User: How can a binder grip a surface where greasy side chains lie among charged ones that prefer water? The target is a NADAR domain-containing protein from Rhodovirinae, and the binder is a 94-residue minibinder.

Target: MTNVLETAQKPIMGFRDEYRWLSNFYHAPITVTGFEYDNTEAAYQAAKTINIQHREQFKHLTGAQAKKQGRNVILRHDWDFVKLEIMELVLRAKFMTHPDLAQKLKDTGSRDIIEFNTWGDTYWGQIKDSKGKLVGDNILGKLLMNIRSDIK

Starting binder: MKEKEIKKLAKKAKKLHFSGDKKSAKEVLKELKKYEKEILKIAGVDEKTYKEYIEKEKNLDKKAKEKNEEASLFNFEDFMYEEILLILMRIFRQ

Folding the sequences together gives this model.
């Protein structure tokens, strides 16, 4: 009997090893807001400011450098309202720009994608609480799954 | 124009943009720009703050063009396109 193994679709838990390409830190040049960035993290962090010269300073940064520099920007007034849309914009640019990555995302089928982390981010991802339970909104994972559903 | 019709056009612009048809998306956004006040209200964006922000960036672009600064990679038209797109995307968050 060949039941389709509806294996409890094992979640993709964190963006490491064979799934590193899901990370915002992954080198995947994109163009958004008129500038080219080496990764989606740099594009996202640059969008925190409306100062064009400060945005340009992110063009050649790694994800780690961009995250560090992003702590020092003067935030646009609507950041908390727009950060979701900015993340969607940069992620969609990544998978539009890189068909190989779009195919990899499509190949994850219907698996849950979870930005599991140990640094306490419960908005974009999830962490384990003291009982080992996953907590957090996993907004980054949800965006990736929504983008996946739009790939033909 | 009614909110429902604005949302229909905004959805069309988003779909065109993310399918790679930026030219058609720009045409829809140009039509939507005629209803900027209504769009800002639907998206929950303070009109005064938004207009001050846009005017500041417009003036910076004008000054750069007056100096004929070729090193500038800033394109105010592309800036406005993406800012309007971000506002429209907020409309569908709920």
């Amino acid at each position: 009997m060949t039941n389709v193994l509806e294996t409890a679709q094992k979640p993709i838990m964190g963006f490491r090893d064979e799934y590193r390409w899901l990370s915002n830190f992954y080198h995947a040049p994109i163009t958004v807001t008129g500038f080219e960035y080496d990764n989606t993290e740099a594009a996202y962090q640059a969008a925190k400011t409306i100062n064009i010269q400060h945005r340009e300073q992110f063009k050649h940064l790694t994800g780690a450098q961009a995250k560090k520099q992003g702590r020092n920007v003067i935030l646009r007034h609507d950041w908390d309202f727009v950060k979701l849309e900015i993340m969607e914009l940069v992620l969609r640019a990544k998978f539009m720009t890189h068909p190989d990555l779009a195919q990899k995302l499509k190949d994850t089928g219907s698996r849950d994608i979870i930005e599991f982390n140990t640094w306490g981010d419960t908005y974009w991802g999830q962490i384990k609480d003291s009982k080992g339970k996953l907590v957090g909104d996993n907004i980054l994972g949800k965006l990736l799954m929504n983008i996946r559903s739009d790939i033909k | 124009m009614k909110e429902k019709e604005i949302k229909k056009l905004a959805k069309k612009a988003k779909k065109l943009h993310f399918s790679g048809d930026k030219k058609s998306a720009k045409e829809v956004l140009k039509e939507l720009k005629k209803y900027e006040k209504e769009i800002l209200k639907i998206a929950g964006v303070d009109e005064k703050t938004y207009k001050e922000y846009i005017e500041k960036e417009k003036n910076l672009d004008k000054k750069a063009k007056e100096k004929n600064e070729e090193a500038s990679l800033f394109n105010f038209e592309d800036f406005m396109y993406e800012e309007i797109l971000l506002i429209l995307m907020r409309i569908f968050r709920q």

Reply: It must cover nonpolar surface without burying unpaired charges. Every structure and outcome here is a computed prediction, unverified by measurement.

User: Binder Ala43 has no steady contact, while Arg90 rests against target Phe81 and Glu85. Tell me whether alanine 43 to glycine with arginine 90 to lysine leaves binding better or worse.

Reply: Worse, as modelled, so the starting design stays. Gly43 grazes target Phe81, and Lys90 hydrogen-bonds to its backbone. Binder Arg93 loses its own bond there but pairs with target Glu88. Glycine may destabilize the second helix, though neither edit is isolated.

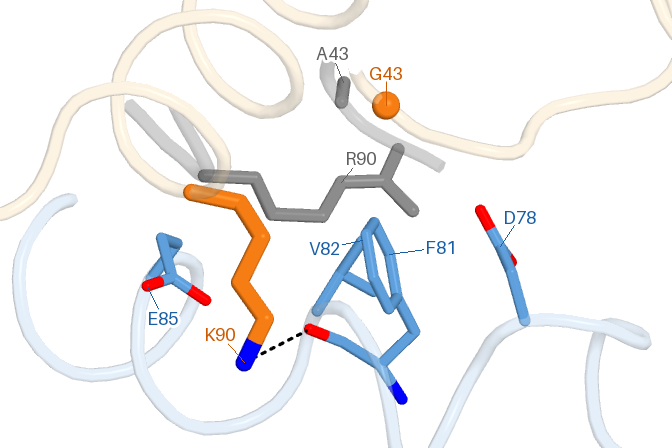
Arginine 90 to lysine and alanine 43 to glycine near target Phe81 and Glu85, with old side chains gray, new ones orange and target residues blue. Throughout, dashed lines are the polar contacts of just the one model drawn; the description keeps to bonds found in a majority of the models.

User: Binder Tyr53, Leu73 and Leu85 meet target Ile50, Phe35 and, faintly, Leu89, respectively. Is tyrosine 53 to aspartate, leucine 73 to isoleucine and leucine 85 to alanine, plus arginine 90 to lysine, an improvement?

Reply: No, it's a large predicted step backward. No reliable bound arrangement emerges, perhaps because too much nonpolar surface is removed.

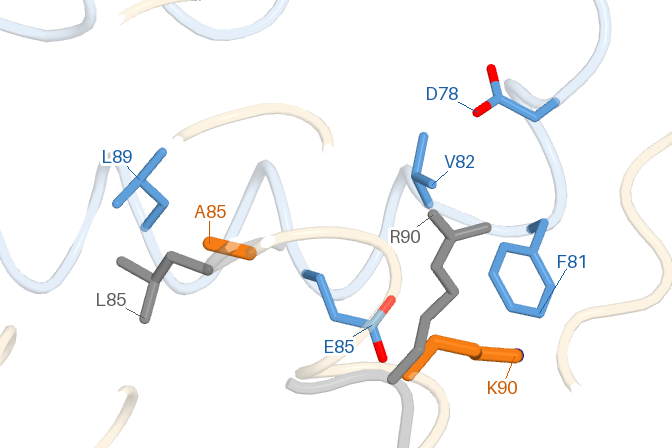
Arginine 90 to lysine and leucine 85 to alanine near target Phe81, Glu85 and Leu89.

User: Binder Phe18 touches target Leu89 and Arg92, Glu57 grazes target Ile50, Glu82 meets target Thr33, and Arg93 engages target Phe81, Leu84 and Glu85. Does a variant with phenylalanine 18 to threonine, glutamate 57 to phenylalanine, glutamate 82 to lysine and arginine 93 to lysine hold on more tightly?

Reply: Seemingly not; its predicted grip loosens greatly. Its placement is uncertain, so contacts cannot explain why.

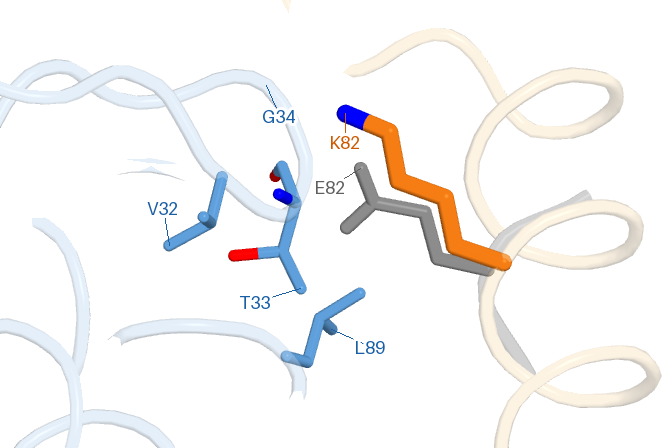
Glutamate 82 to lysine near target Thr33, overlaid on the earlier pose.

User: Binder Phe74 touches target Ile52, and Leu86 sits against target Val82, Glu85 and Ile86. How does phenylalanine 74 to tyrosine with leucine 86 to arginine look?

Reply: Poor; computed binding deteriorates sharply, with no dependable pose. Arginine plausibly forces a charge into a largely greasy patch.

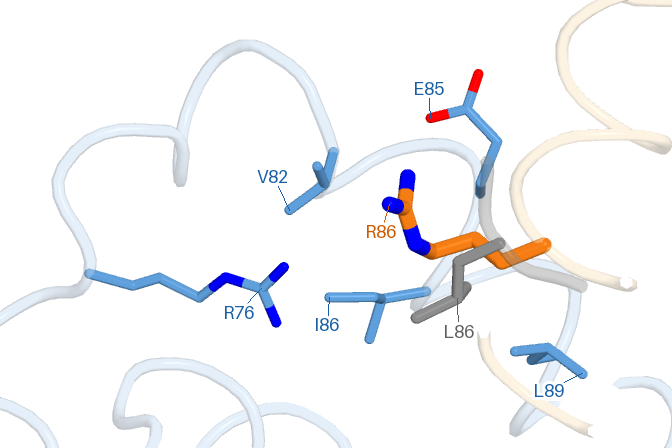
Leucine 86 to arginine near target Val82, Glu85 and Ile86.

User: What is the expected outcome of phenylalanine 18 to methionine, at target Leu89 and Arg92, with glutamate 82 to valine, at target Thr33?

Reply: Probably much diminished binding. The binder finds no convincing position; flexible methionine may be a poor substitute for a flat ring.

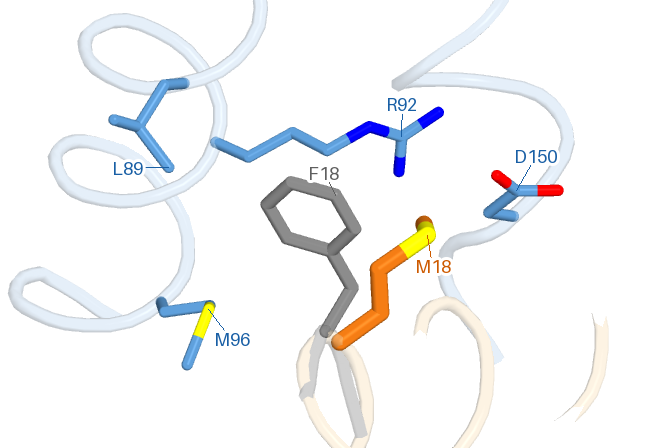
Phenylalanine 18 to methionine near target Leu89 and Arg92, overlaid on the earlier pose.

User: Binder Ile54 has no steady contact, and Glu83 forms a salt bridge with target Arg76. Would isoleucine 54 to valine with glutamate 83 to leucine tighten or loosen the grip?

Reply: Tighten it, by prediction, making this the best design so far. Val54 stays out of contact, while Leu83, on the fourth helix, covers target Phe81. The binder shifts, bringing its Val45 onto that ring and its Phe18 onto target Ala93 and Met96. Nonpolar burial apparently outweighs the lost salt bridges to target Arg76 and Glu88.

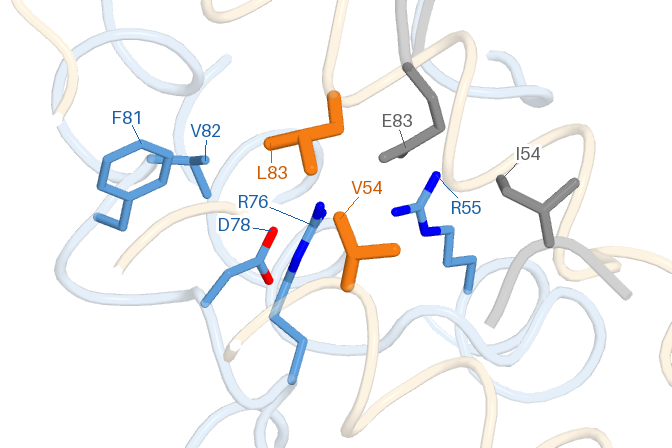
Glutamate 83 to leucine and isoleucine 54 to valine, with target Arg76 and Phe81.

User: Binder Tyr53 now touches target His77, Asp78 and Phe81, and Met89 touches target Glu88 and Leu89. Tell me whether tyrosine 53 to leucine with methionine 89 to phenylalanine binds better or worse.

Reply: Better, as modelled, and both edits carry forward. Leu53 keeps target Asp78 and Phe81, while Phe89 spans target Glu85, Glu88, Leu89 and Arg92. Its ring probably suits the leucine and the carbon stems of those charged side chains. Binder Leu86 also reaches target Leu89.

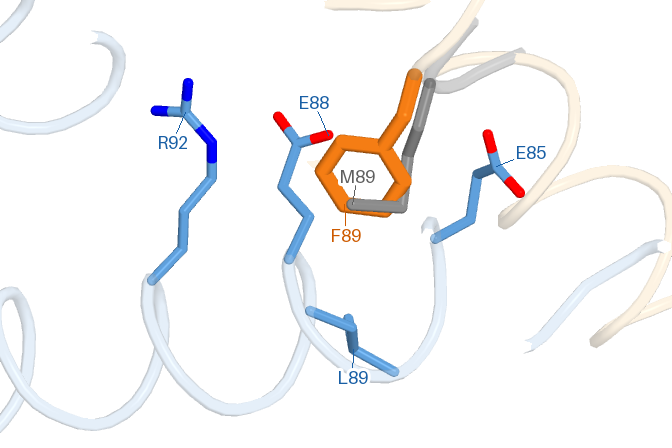
Methionine 89 to phenylalanine near target Glu85, Glu88, Leu89 and Arg92.

User: Binder Leu83, Leu86, Phe89 and Arg90 line the target helix from Phe81 to Arg92. Is leucine 83 to valine, leucine 86 to glutamate, phenylalanine 89 to lysine and arginine 90 to lysine an improvement?

Reply: No, predicted binding falls far back, leaving no trustworthy pose. Charges likely spoil the nonpolar face, and target Glu85 may repel the new glutamate.

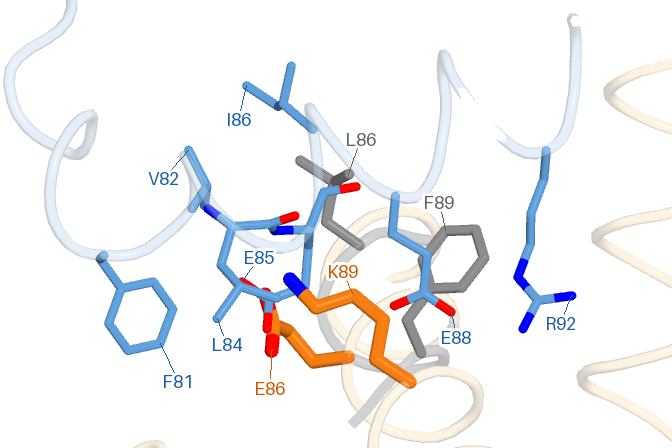
Leucine 86 to glutamate and phenylalanine 89 to lysine near target Glu85 and Glu88, overlaid on the earlier pose.

User: Binder Arg90 now bonds to target Phe81's backbone and pairs with target Glu85; Ala43 still lacks a partner. On this design, does alanine 43 to glycine with arginine 90 to lysine hold more tightly?

Reply: Seemingly not; the modelled grip loosens. Lysine keeps the same interactions and glycine adds none, so the contacts don't explain it.

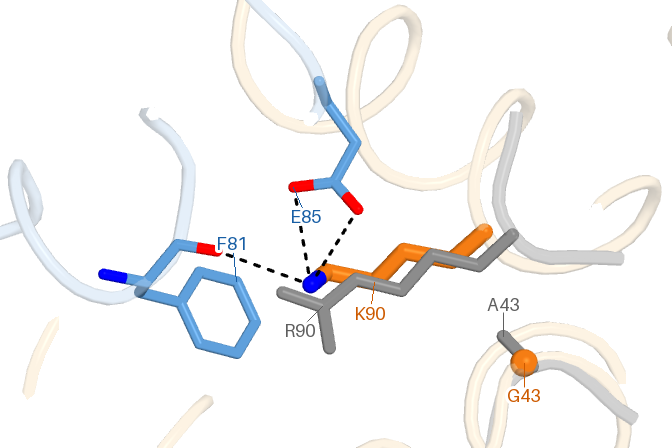
Arginine 90 to lysine and alanine 43 to glycine, with target Phe81 and Glu85.

User: Binder Leu86 touches target Val82, Glu85, Ile86 and Leu89, and Arg93 pairs with target Glu85 and Glu88. How does leucine 86 to methionine with arginine 93 to glutamine look?

Reply: Poor; predicted binding deteriorates greatly. Met86 misses target Leu89, and Gln93 replaces the salt bridges with hydrogen bonds. Both looser packing and lost charge attraction could contribute.

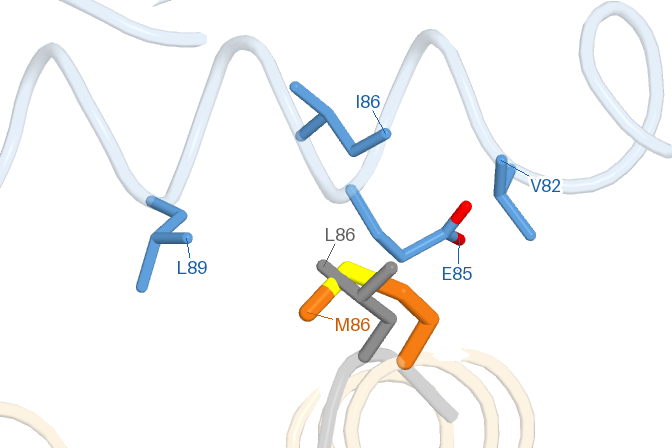
Leucine 86 to methionine near target Val82, Ile86 and Leu89.

User: Binder Lys22 grazes target Gly34, Leu73 skims target Ile50 and Asn51, Glu82 pairs with target Arg55 and Arg76, and Phe89 reaches along to target Arg92. What is expected from lysine 22 to arginine, leucine 73 to histidine, glutamate 82 to aspartate and phenylalanine 89 to isoleucine?

Reply: Probably far weaker binding, as computed. Binder Arg22 and His73 make only glancing contact, and Asp82 keeps the salt bridges. Ile89 loses target Arg92, and binder Leu86 loses target Leu89, suggesting that the ring's reach matters.

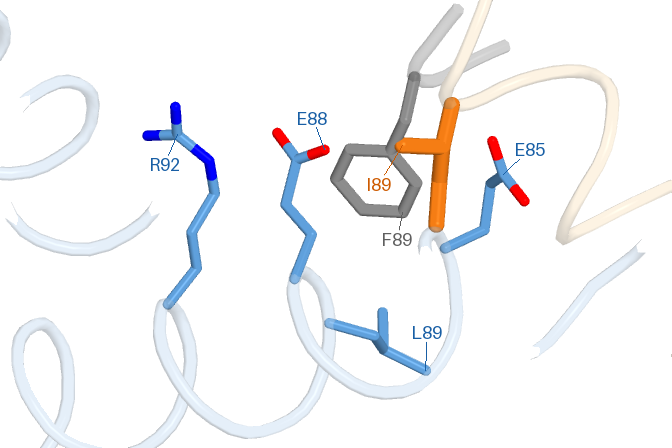
Phenylalanine 89 to isoleucine near target Leu89 and Arg92.

User: Binder Lys14 lacks steady contact, His17 skims target Val32 and Leu89, Ala71 grazes target Gln53, and Ser72's backbone bonds to target Asn51. Would lysine 14 to arginine, histidine 17 to asparagine, alanine 71 to serine and serine 72 to asparagine tighten or loosen the grip?

Reply: Tighten it, by prediction, giving the new best design so far. Asn17 hydrogen-bonds to target Thr33's backbone, and Asn72 adds a backbone-to-backbone bond with target Ile52, which binder Ser71 brushes. Binder Phe18 and Phe74 gain target Val32 and Phe35, respectively. These gains seemingly outweigh having binder Arg14 near the like charge of target Arg92.

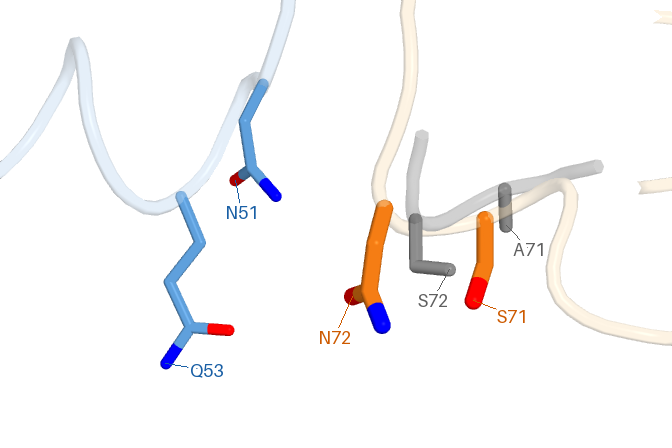
Serine 72 to asparagine and alanine 71 to serine near target Asn51 and Gln53.

User: Binder Phe18 now nestles among target Val32, Leu89, Arg92, Ala93 and Met96, sharing that leucine and arginine with binder Phe89. Tell me whether phenylalanine 18 to methionine with phenylalanine 89 to tryptophan binds better or worse.

Reply: Far worse, as modelled. Both new residues miss target Leu89, Met18 also loses target Val32, and the recently gained hydrogen bonds vanish. Shape apparently matters as well as greasiness.

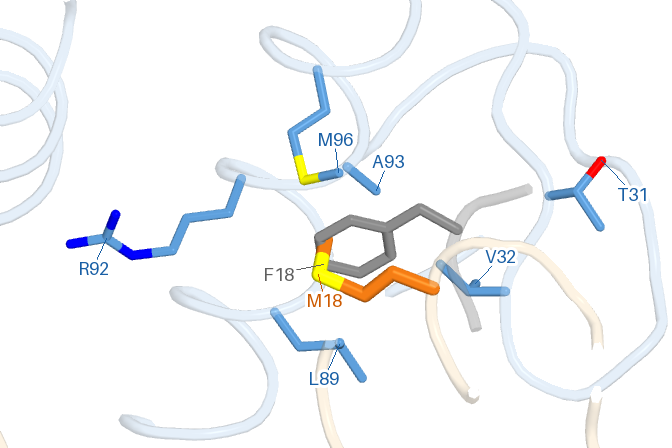
Phenylalanine 18 to methionine near target Val32, Leu89 and Met96.

User: Binder Val45 and Leu53 touch target Phe81, Leu60 meets target His77, and Asn72 bonds to target Asn51 and Ile52. Is valine 45 to arginine, leucine 53 to methionine, leucine 60 to serine and asparagine 72 to histidine an improvement?

Reply: No, it's a major predicted setback. Arg45 gains a salt bridge with target Glu85 and Met53 keeps leucine's contacts, but Ser60 hardly reaches target His77 and binder His72 disengages. Losing the loop's anchoring may outweigh the gains.

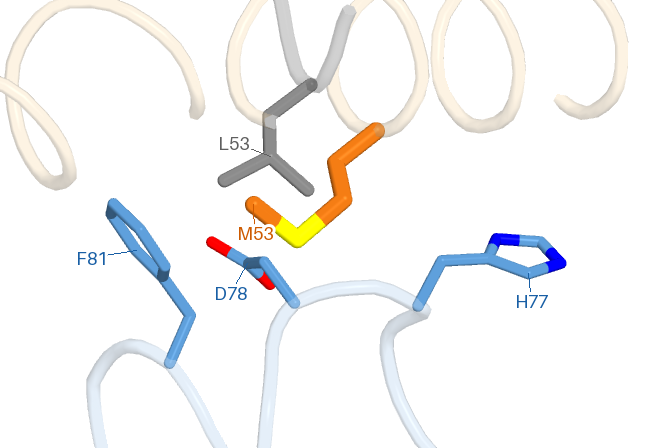
Leucine 53 to methionine near target His77, Asp78 and Phe81.

User: Binder Phe74 sits among target Phe35, Ile50, Ile52 and Arg55, and Arg90 pairs with target Glu85. Does phenylalanine 74 to glutamine with arginine 90 to glutamate hold more tightly?

Reply: Seemingly not; the computed grip loosens drastically, with no reliable placement. Likely causes are lost aromatic packing and an acid facing another acid.

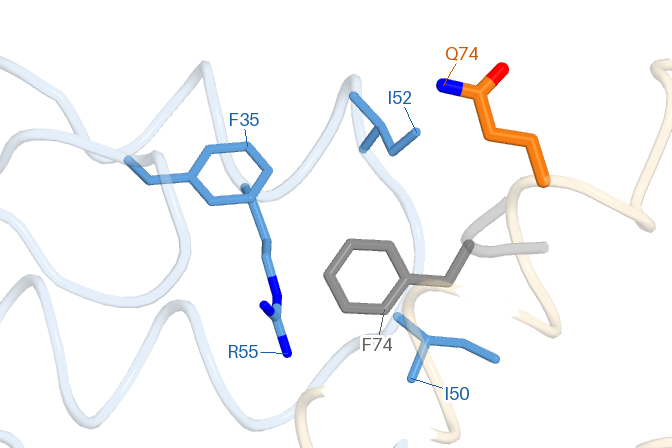
Phenylalanine 74 to glutamine near target Phe35, Ile50 and Ile52, overlaid on the earlier pose.

User: Binder Phe18 covers the patch around target Leu89, and Phe79 leans on target Asp78. How does phenylalanine 18 to glycine with phenylalanine 79 to glutamine look?

Reply: Poor; predicted binding drops steeply, and the pose is uncertain. Glycine presumably leaves that patch bare and may weaken the binder's first helix.

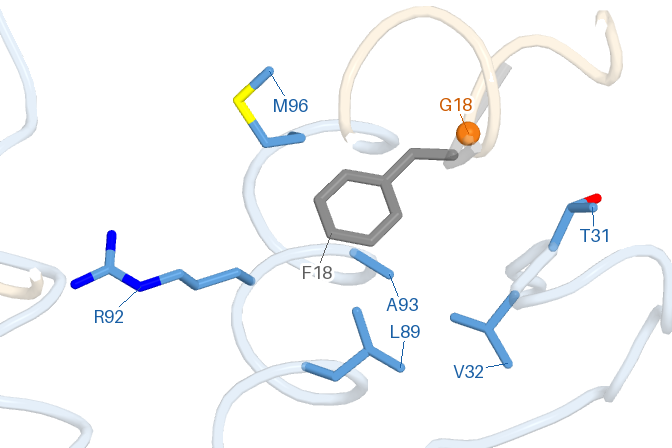
Phenylalanine 18 to glycine near target Val32, Leu89 and Met96.

User: Binder Arg14 lies near target Arg92, and Leu53 touches target Asp78 and Phe81. What is the expected outcome of arginine 14 to asparagine with leucine 53 to glutamine?

Reply: Probably diminished binding. Asn14 removes the like-charge pairing and Gln53 keeps leucine's partners, but binder Glu57 nears target Asp78, and binder Asn17 loses its bond to target Thr33. Glutamine may also suit target Phe81 less well.

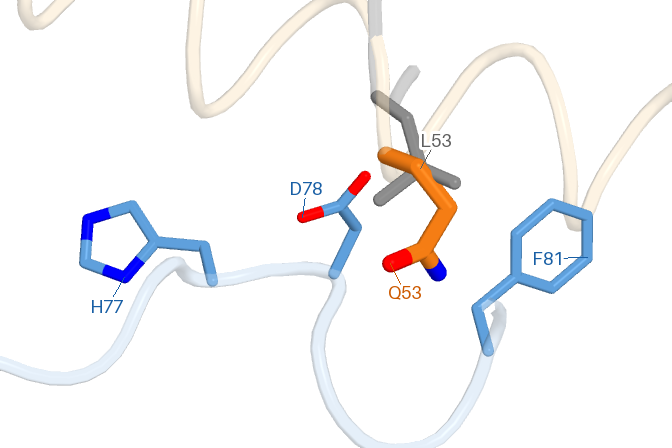
Leucine 53 to glutamine near target Asp78 and Phe81.

User: Which design is best overall?

Reply: The one combining valine at 54 and leucine at 83, leucine at 53 and phenylalanine at 89, and the later Arg14, Asn17, Ser71 and Asn72. It is predicted to bind far better than the start, with a confidently modelled interface.

Its sequence: MKEKEIKKLAKKARKLNFSGDKKSAKEVLKELKKYEKEILKIAGVDEKTYKELVEKEKNLDKKAKEKNEESNLFNFEDFMYELILLILFRIFRQ

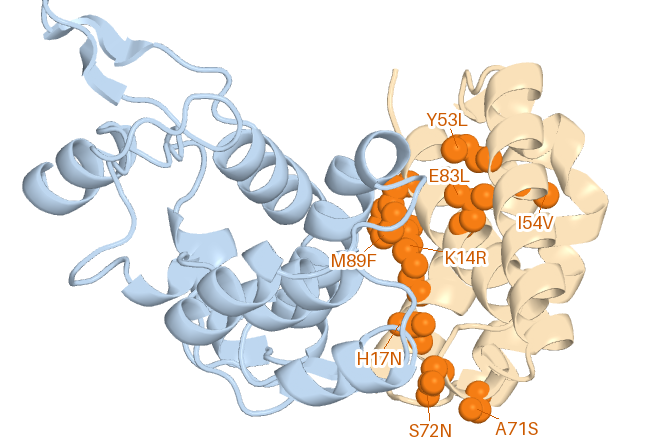
The final complex, with the target pale blue, the binder pale orange and side chains that differ from the start as orange spheres.

User: What does this target want from a binder?

Reply: The predictions favor a nonpolar core with polar edges, though grouped edits leave individual roles inferred. Binder Val45, Leu53 and Leu83 surround target Phe81 with aliphatic side chains, and binder Leu86 covers target Val82 and Ile86. Phenylalanine suits binder positions 18 and 89, around target Leu89 and Arg92, and position 74, against target Phe35, Ile50 and Ile52.

At the edges, they favor arginines at binder positions 90 and 93 for the acidic patch of target Glu85 and Glu88, an acid at 82 for target Arg55 and Arg76, and asparagines at 17 and 72, where the binder hydrogen-bonds to target loops. They disfavor variants that put charge at binder position 86, replace those phenylalanines or arginines, or detach the loop around binder Asn72.